The chemical problem at this site was how to cover an oily patch surrounded by negative charge. The target, a carrier domain-containing protein from Sphingomonadales, displayed leucine, valine, methionine and phenylalanine side chains beside a string of glutamates.

The target's sequence was: MTDKENRLPPTEWPPLPQPGMIEEILDIIAHEAKLDRAALVPGATMESLGIPSLDMVEILFEVEERFGIYVPMGEEMVDTVYLHDLIRVLADQMEPK

The starting minibinder's sequence was: SSLSKKEIIKIIRELRTDMEQLAEILFSLFKEAKNLKGEDGGEKEEILEMLEIMKKALRAIHRAIKALKKEAEQ

Backbone model:
Amino acid sequence: MTDKENRLPPTEWPPLPQPGMIEEILDIIAHEAKLDRAALVPGATMESLGIPSLDMVEILFEVEERFGIYVPMGEEMVDTVYLHDLIRVLADQMEPK
Amino acid sequence: SSLSKKEIIKIIRELRTDMEQLAEILFSLFKEAKNLKGEDGGEKEEILEMLEIMKKALRAIHRAIKALKKEAEQ
């Protein structure tokens, strides 16, 4: 049993290396998935957002290109439940400046 | 000689269809990997490796589409 299976929905975003980076990522998601920006809260489940497979792939690639990172399809990516978790996986690939 | 704008647009549409199909397969495998909780024997690891290969293929297609769009805009 992992912490993610028994935890309350997150209410805050994970730390990111630069101010405003979270807004850039959420803008990419909202644009590519055609979602209301207001729906993109830390505790939203990936399931409830219902992002189509192609949109999800394009979001991932756009984030990788925008920030110059590579996000492996590892266990952390597979185990995402909340939008917060996805942001953390992306943030883990970003180096502090 | 070089491809016409019409030919480039047709190729872009075909690649987007392929990309959509591959993305659906990738997420089917993704869902399967999520269901292998507390597993055993490297089965989840093998699926994760397949996911990585498919992601790289999808990324190559995505980049090809972007390059073709740029070519068509000239």
């Amino acid at each position: 049993m992992t912490d993610k299976e028994n935890r309350l929905p997150p209410t805050e975003w994970p730390p990111l290396p630069q101010p405003g980076m979270i807004e850039e990522i959420l803008d990419i998601i909202a644009h590519e998935a055609k979602l209301d920006r207001a729906a993109l809260v830390p505790g939203a489940t990936m399931e409830s957002l219902g992002i189509p497979s192609l949109d999800m792939v394009e979001i991932l690639f756009e984030v990788e290109e925008r920030f110059g990172i590579y996000v492996p399809m590892g266990e952390e990516m597979v185990d995402t439940v909340y939008l917060h978790d996805l942001i953390r996986v992306l943030a883990d690939q970003m180096e502090p400046k | 000689s070089s491809l016409s704008k019409k030919e480039i647009i047709k190729i872009i549409r075909e690649l987007r269809t392929d990309m959509e199909q591959l993305a659906e397969i990738l997420f089917s495998l993704f869902k399967e990997a999520k269901n292998l909780k507390g597993e055993d024997g490297g089965e989840k690891e093998e699926i994760l490796e397949m996911l990585e290969i498919m992601k790289k293929a999808l990324r190559a297609i995505h980049r090809a589409i972007k390059a073709l769009k740029k070519e068509a805009e000239q």

Every structure and binding outcome here was computed, and none was measured in an assay.

The binder laid two helices across the site. The first reached from the target's Leu54 to its Val78, while the second crossed the target's Met73 and Phe61. Each design made one or more replacements in the template, meaning the best design so far.

For the Phe30Met+Leu51Glu+Glu52Leu variant, the interface was predicted to bind worse. Phe30, on the first helix, had covered the target's Met73, Met77 and Val78, whereas methionine reached only Met73 and Gly74. On the second helix, Glu51 barely reached the target's Met73, and Leu52 gave up hydrogen bonds to its Tyr70 and Met73 backbone. Any of these losses could have mattered.

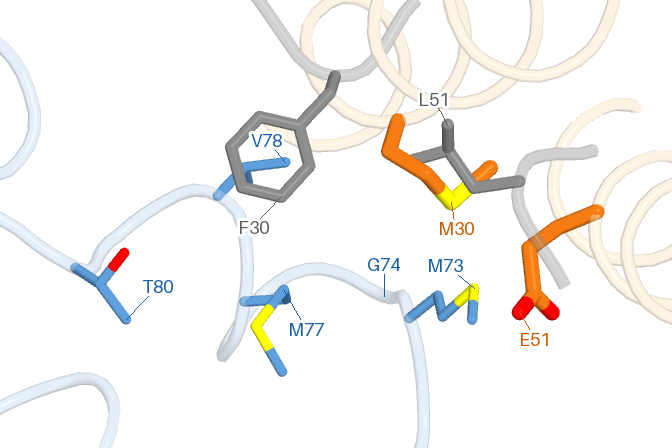
Phe30Met and Leu51Glu near the target's Met73, Met77 and Val78, with old side chains gray, new ones orange and target residues blue. In every panel, a dashed line is a polar contact in that particular model; some don't hold up in repeat predictions, and the text doesn't count them.

Glu24Leu was evaluated next, and the computed call was strongly unfavorable. No reliable binding arrangement emerged. Glu24, on the first helix, had only grazed the target's Ser53, so its contacts did not explain so large an effect.

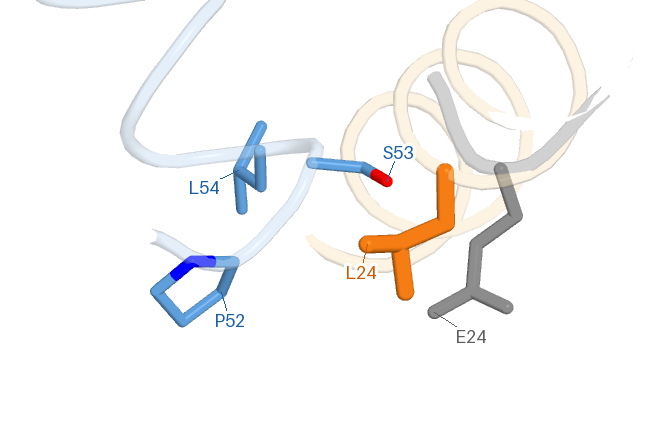
Glu24Leu, laid onto the earlier pose, near the target's Pro52, Ser53 and Leu54.

Arg16Lys+Phe30Leu gave a stronger predicted binder. Lys16, on the first helix, kept the salt bridge to the target's Glu58, and Leu30 touched the same Met73, Met77 and Val78 as the ring had. The smaller leucine may have fitted that patch more comfortably, but neither replacement was tested alone. Both entered the template.

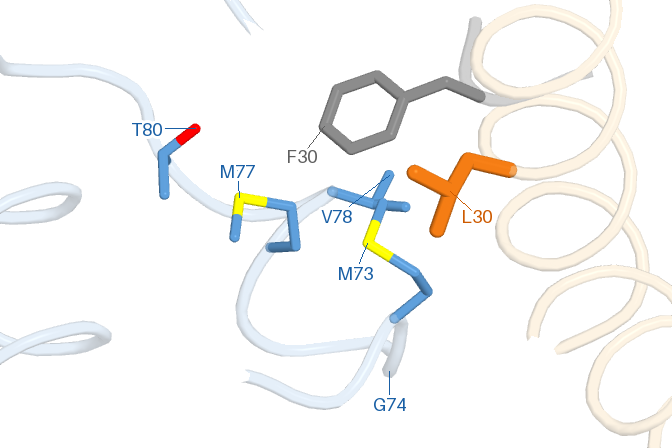
Phe30Leu beside the target's Met73, Met77 and Val78.

In the models, Glu20Phe+His62Ile seemed to bind much less strongly than the template. Position 20, on the first helix, still lay against the target's Leu54, and position 62, on the second, against its Phe61. Elsewhere, the binder's Lys16 and Lys66 lost salt bridges to the target's Glu58 and Glu65, suggesting that the greasier pair had disturbed the charged rim.

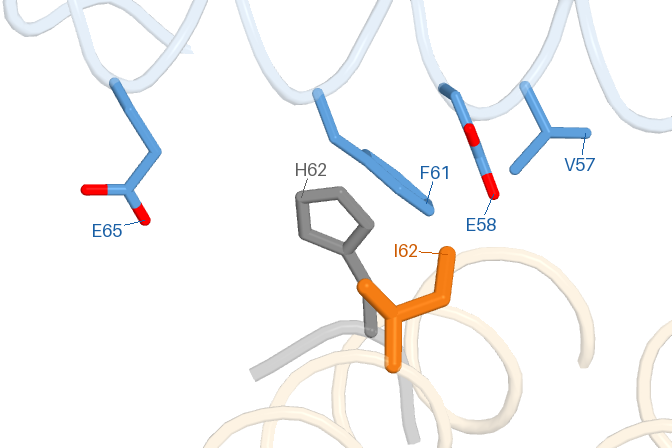
His62Ile among the target's Val57, Glu58, Phe61 and Glu65.

With Met19Val+Lys55Val+Arg59Trp, predicted binding was far worse, and the binder found no convincing placement. All three original side chains had leaned on the target's Phe61, and Lys55 and Arg59 had also paired with its Glu64. Short valines probably could not span those distances, and tryptophan offered no charge, though the effects could not be separated.

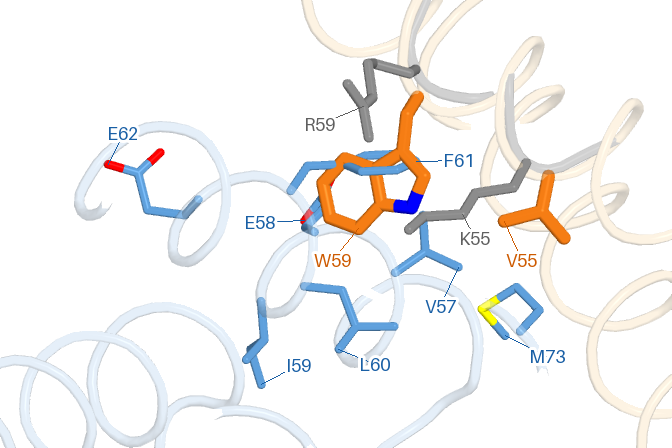
Arg59Trp and Lys55Val, laid onto the earlier pose, near the target's Leu60, Phe61 and Met73.

For Lys55Phe alone, the computed verdict was favorable. This second-helix lysine had stretched along hydrophobic target residues, bonding to Glu64 and the Val71 backbone. Phenylalanine surrendered those polar links and nestled among the target's Leu60, Phe61, Val71 and Met73. Filling that oily hollow was apparently worth more than the salt bridge, and Phe55 was carried forward.

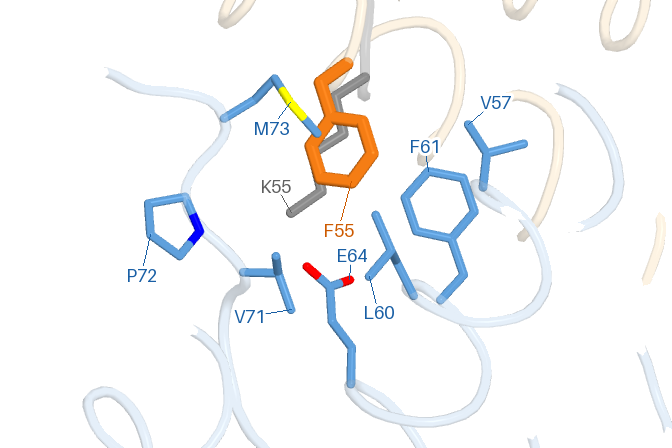
Lys55Phe among the target's Leu60, Phe61, Val71 and Met73.

Lys16Gln+Phe55Tyr left an about equally good binder, by prediction. Gln16 lost the salt bridge to the target's Glu58, while Tyr55 kept the ring's packing and added a hydrogen bond to its Glu64. The changes may have offset each other, or both may have been minor. The template stayed.

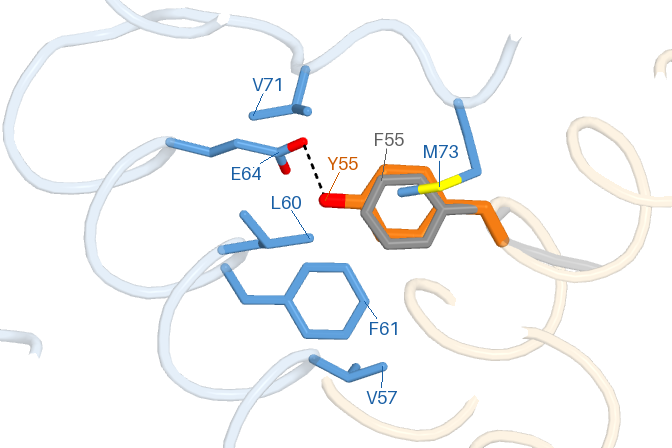
Phe55Tyr with the target's Leu60, Phe61, Glu64 and Met73.

The Leu30Tyr+Lys56Trp+Lys66Tyr variant was expected to bind far less strongly than the template. It had no dependable pose. Leu30 had rested on the target's Val78, while on the second helix Lys56 had brushed its Tyr70 and Lys66 had paired with its Glu65. Crowding by the new rings and the loss of positive charge were both plausible causes.

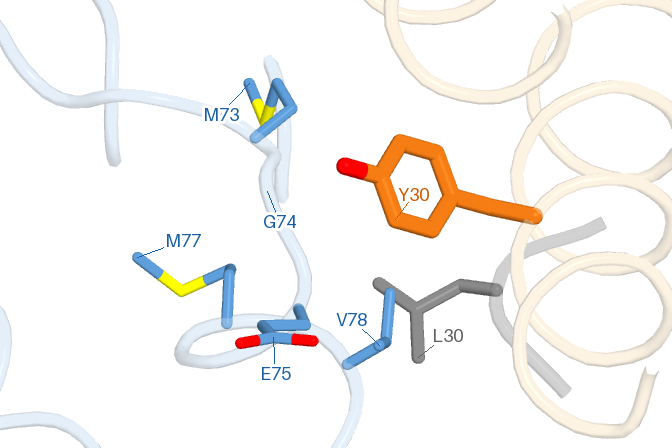
Leu30Tyr near the target's Met73, Met77 and Val78.

For Phe55Trp+Lys56Gln, the modelled interface bound much as before. Tryptophan filled the same hollow, also reaching the target's Val57 and hydrogen bonding to its Val71 backbone. Gln56, like the lysine, hardly met the target's Tyr70. The hollow seemed to accept a larger ring without any clear reward.

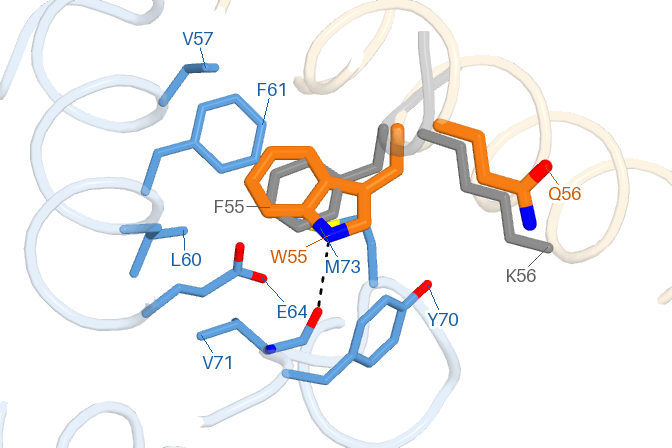
Phe55Trp and Lys56Gln near the target's Val57, Phe61, Tyr70 and Val71.

Glu52Gln+Phe55Tyr drew a neutral call in the predictions. Tyr55 again bonded to the target's Glu64, while Gln52 lost the hydrogen bonds to its Tyr70 and Met73 backbone. Tyrosine had now appeared in two different pairs without improving on phenylalanine.

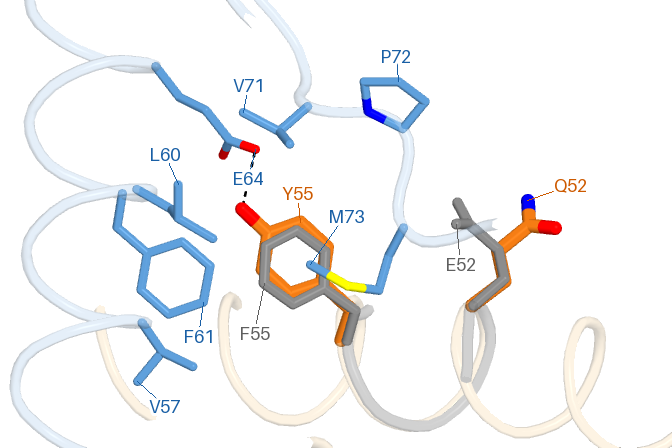
Phe55Tyr and Glu52Gln near the target's Phe61, Glu64 and Met73.

Glu20Ile+Ala23Gln made a much weaker predicted binder. Ile20 scarcely reached the target's Leu54. Ala23, on the first helix, had sat against the target's Ser53 and Val57, whereas glutamine left Ser53 and bonded to the Leu54 backbone. The binder's Leu26 and Phe27 lost contact with the target's Met73 and Met56, respectively, as though the longer side chain had nudged the helix aside.

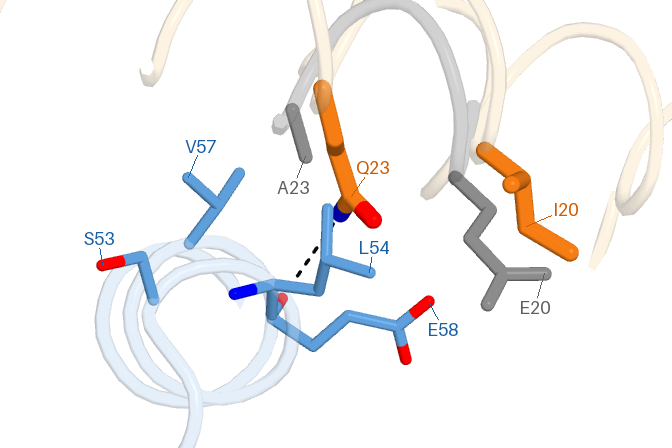
Ala23Gln and Glu20Ile beside the target's Ser53, Leu54 and Val57.

It seemed from the computation that Glu24Gln+Leu30Phe bound less strongly than the template. Gln24 remained at the fringe of the target's Ser53. The restored Phe30 touched more of the target's methionine patch, but the binder's Ala23 and Leu26 lost packing on target Val57 and Met73. This fitted a preference for leucine at 30, although losing Glu24 could equally have been responsible.

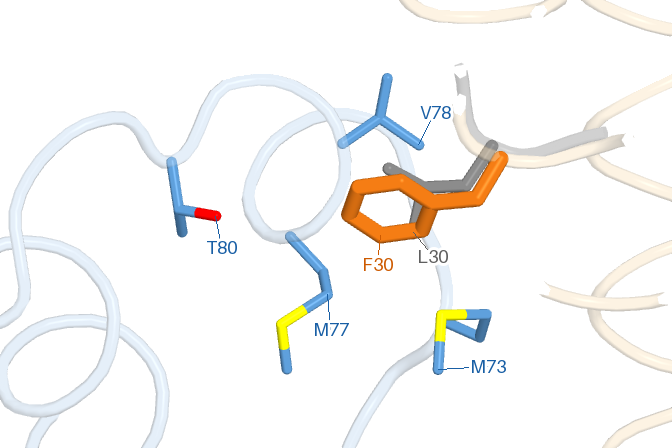
Leu30Phe beside the target's Met73, Met77 and Val78.

For the Glu20Lys+Lys44Arg+His62Trp variant, the interface was predicted to bind better. Lys20 still lay on the target's Leu54, now bringing positive charge to an acidic surface. Arg44, on the second helix, kept the salt bridge to target Glu75. Trp62 traded histidine's hydrogen bond to target Glu65 for broader packing across Phe61, Glu62 and Glu65. The binder's Lys34 and Lys37 also gained salt bridges to the target's Glu5 and Asp79. All three replacements joined the template, with the credit undivided.

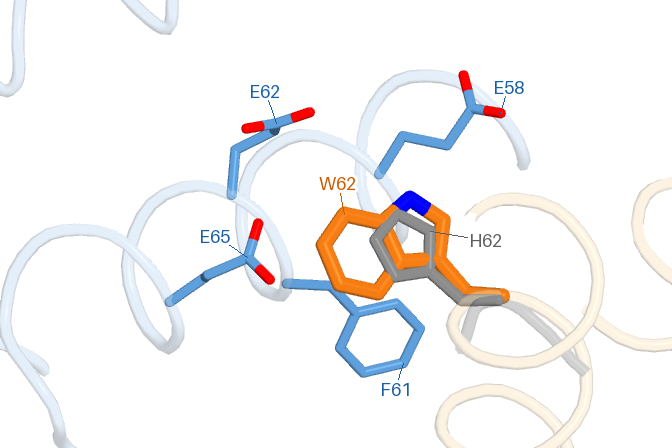
His62Trp against the target's Phe61, Glu62 and Glu65.

Ala23Gly was assessed by itself, and the prediction was unfavorable. Without the methyl group, this position lost the target's Val57 and barely met its Ser53, and the binder's Leu26 and Phe27 lost some packing too. Glycine probably left a gap, and it also tends to loosen helices.

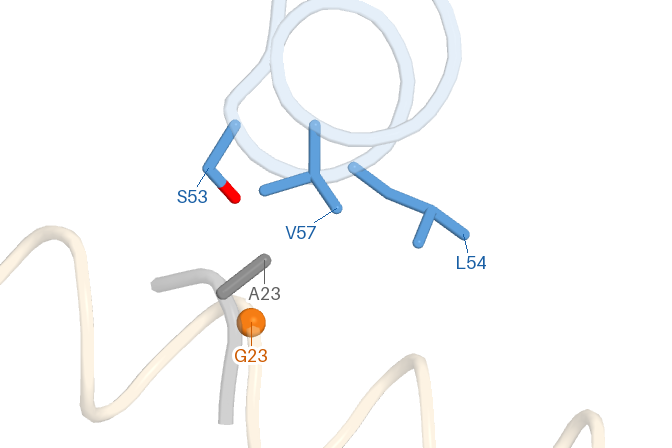
Ala23Gly beside the target's Ser53, Leu54 and Val57.

Lys34Leu left the binder about equally good in the models. Near the end of the first helix, leucine kept the contact with the target's Val78 but dropped the salt bridge to its Glu5. That ion pair appeared dispensable, but the template kept its lysine.

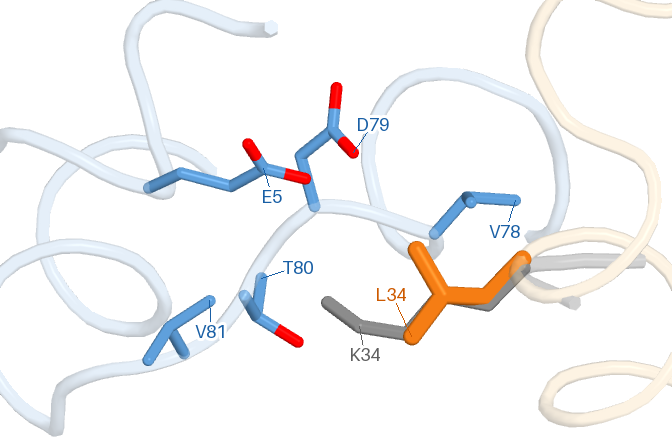
Lys34Leu near the target's Glu5, Val78 and Asp79.

The Glu52Asp variant was predicted to bind about as strongly as the template. By now Glu52 only skimmed the target's Met73, and the shorter aspartate did the same, so there was presumably little to lose.

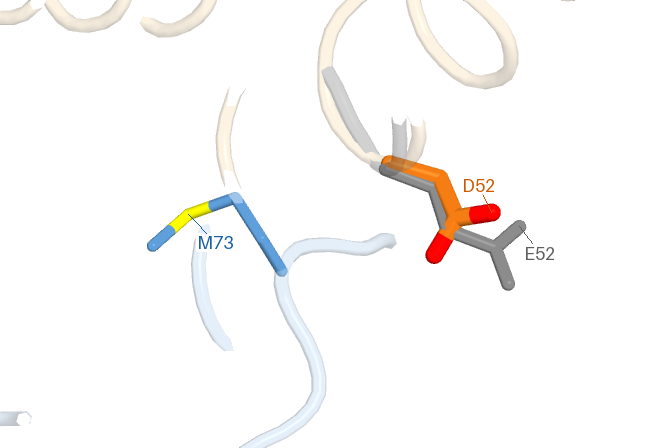
Glu52Asp near the target's Met73.

With Trp62Tyr, the computed interface bound no differently. Tyrosine stayed on the target's Phe61 and touched its Glu58 in place of Glu62 and Glu65. Either broad ring seemed able to cover Phe61, and tryptophan remained.

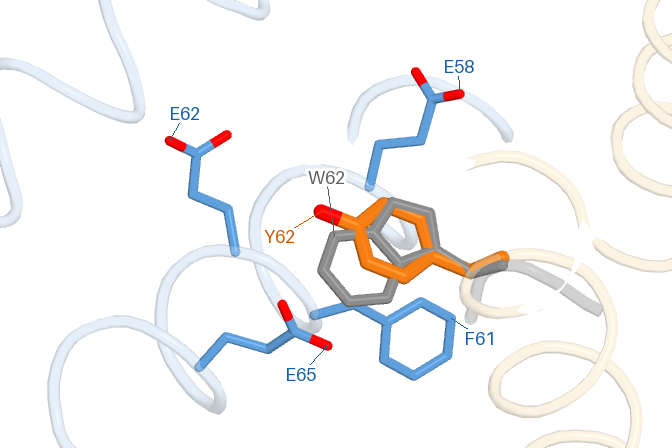
Trp62Tyr among the target's Glu58, Phe61, Glu62 and Glu65.

Lys20Arg+Glu52Lys received a neutral computed call. Arginine lay along the target's Leu54 as lysine had, and Lys52 stayed at the margin of its Met73. Even reversed charge at 52 made no evident difference in this pair, which was not kept.

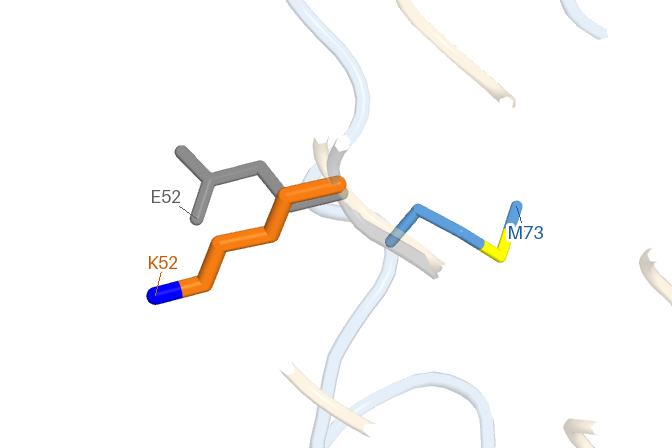
Glu52Lys near the target's Met73.

Phe27Met+Arg44Met yielded a binder predicted to be about as good as the template. Met27, on the first helix, held the target's Ser53 and Met56 but lost Val57, which the binder's Leu58 picked up. Met44 gave up the salt bridge to target Glu75, suggesting that this link was not essential either.

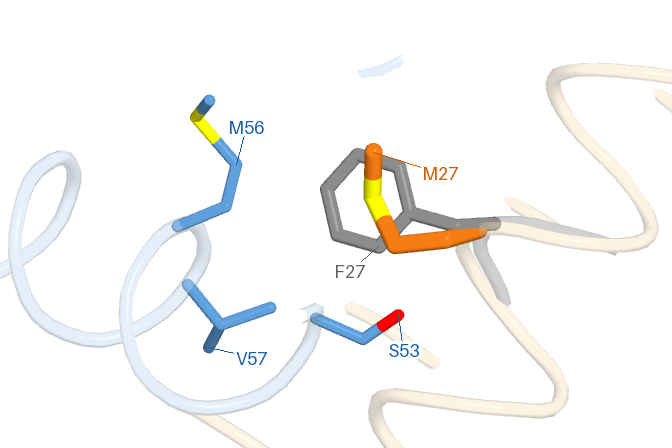
Phe27Met beside the target's Ser53, Met56 and Val57.

The best design overall therefore carried Arg16Lys+Glu20Lys+Phe30Leu+Lys44Arg+Lys55Phe+His62Trp. It was predicted to bind far better than the starting design, with a confidently modelled interface.

Its sequence was: SSLSKKEIIKIIRELKTDMKQLAEILFSLLKEAKNLKGEDGGEREEILEMLEIMFKALRAIWRAIKALKKEAEQ

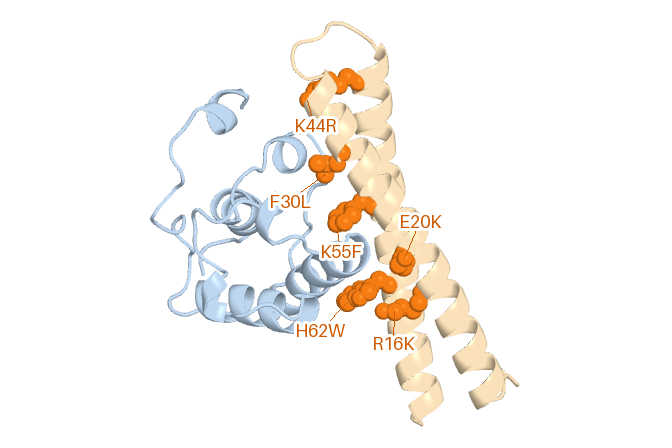
The whole final complex, with the target pale blue, the binder pale orange and side chains that differ from the start as orange spheres.

What the predictions favored, most clearly, was an aromatic ring at binder position 55, in the hollow formed by the target's Leu60, Phe61, Val71 and Met73. Phenylalanine was enough. The binder's Met19, Leu58, Arg59 and a tryptophan or tyrosine at 62 completed the cover over target Phe61. Along the first helix, the models favored alanine at 23 against target Ser53 and Val57, accepted phenylalanine or methionine at 27, and leaned toward leucine at 30 by target Met77 and Val78.

Around that core, the best design offered positive side chains to the target's acids, including Arg59 to Glu64 and Lys66 to Glu65, and a long basic residue at 20. Binder positions 16, 34, 44 and 52 appeared more forgiving. The predictions argued against glycine at 23 and, for reasons the contacts left unclear, leucine at 24. With less certainty, because these came in combinations, they also discouraged glutamine at 23, large rings at 30, hydrophobic residues at 20, and short branched side chains where the binder had to reach the target's Phe61.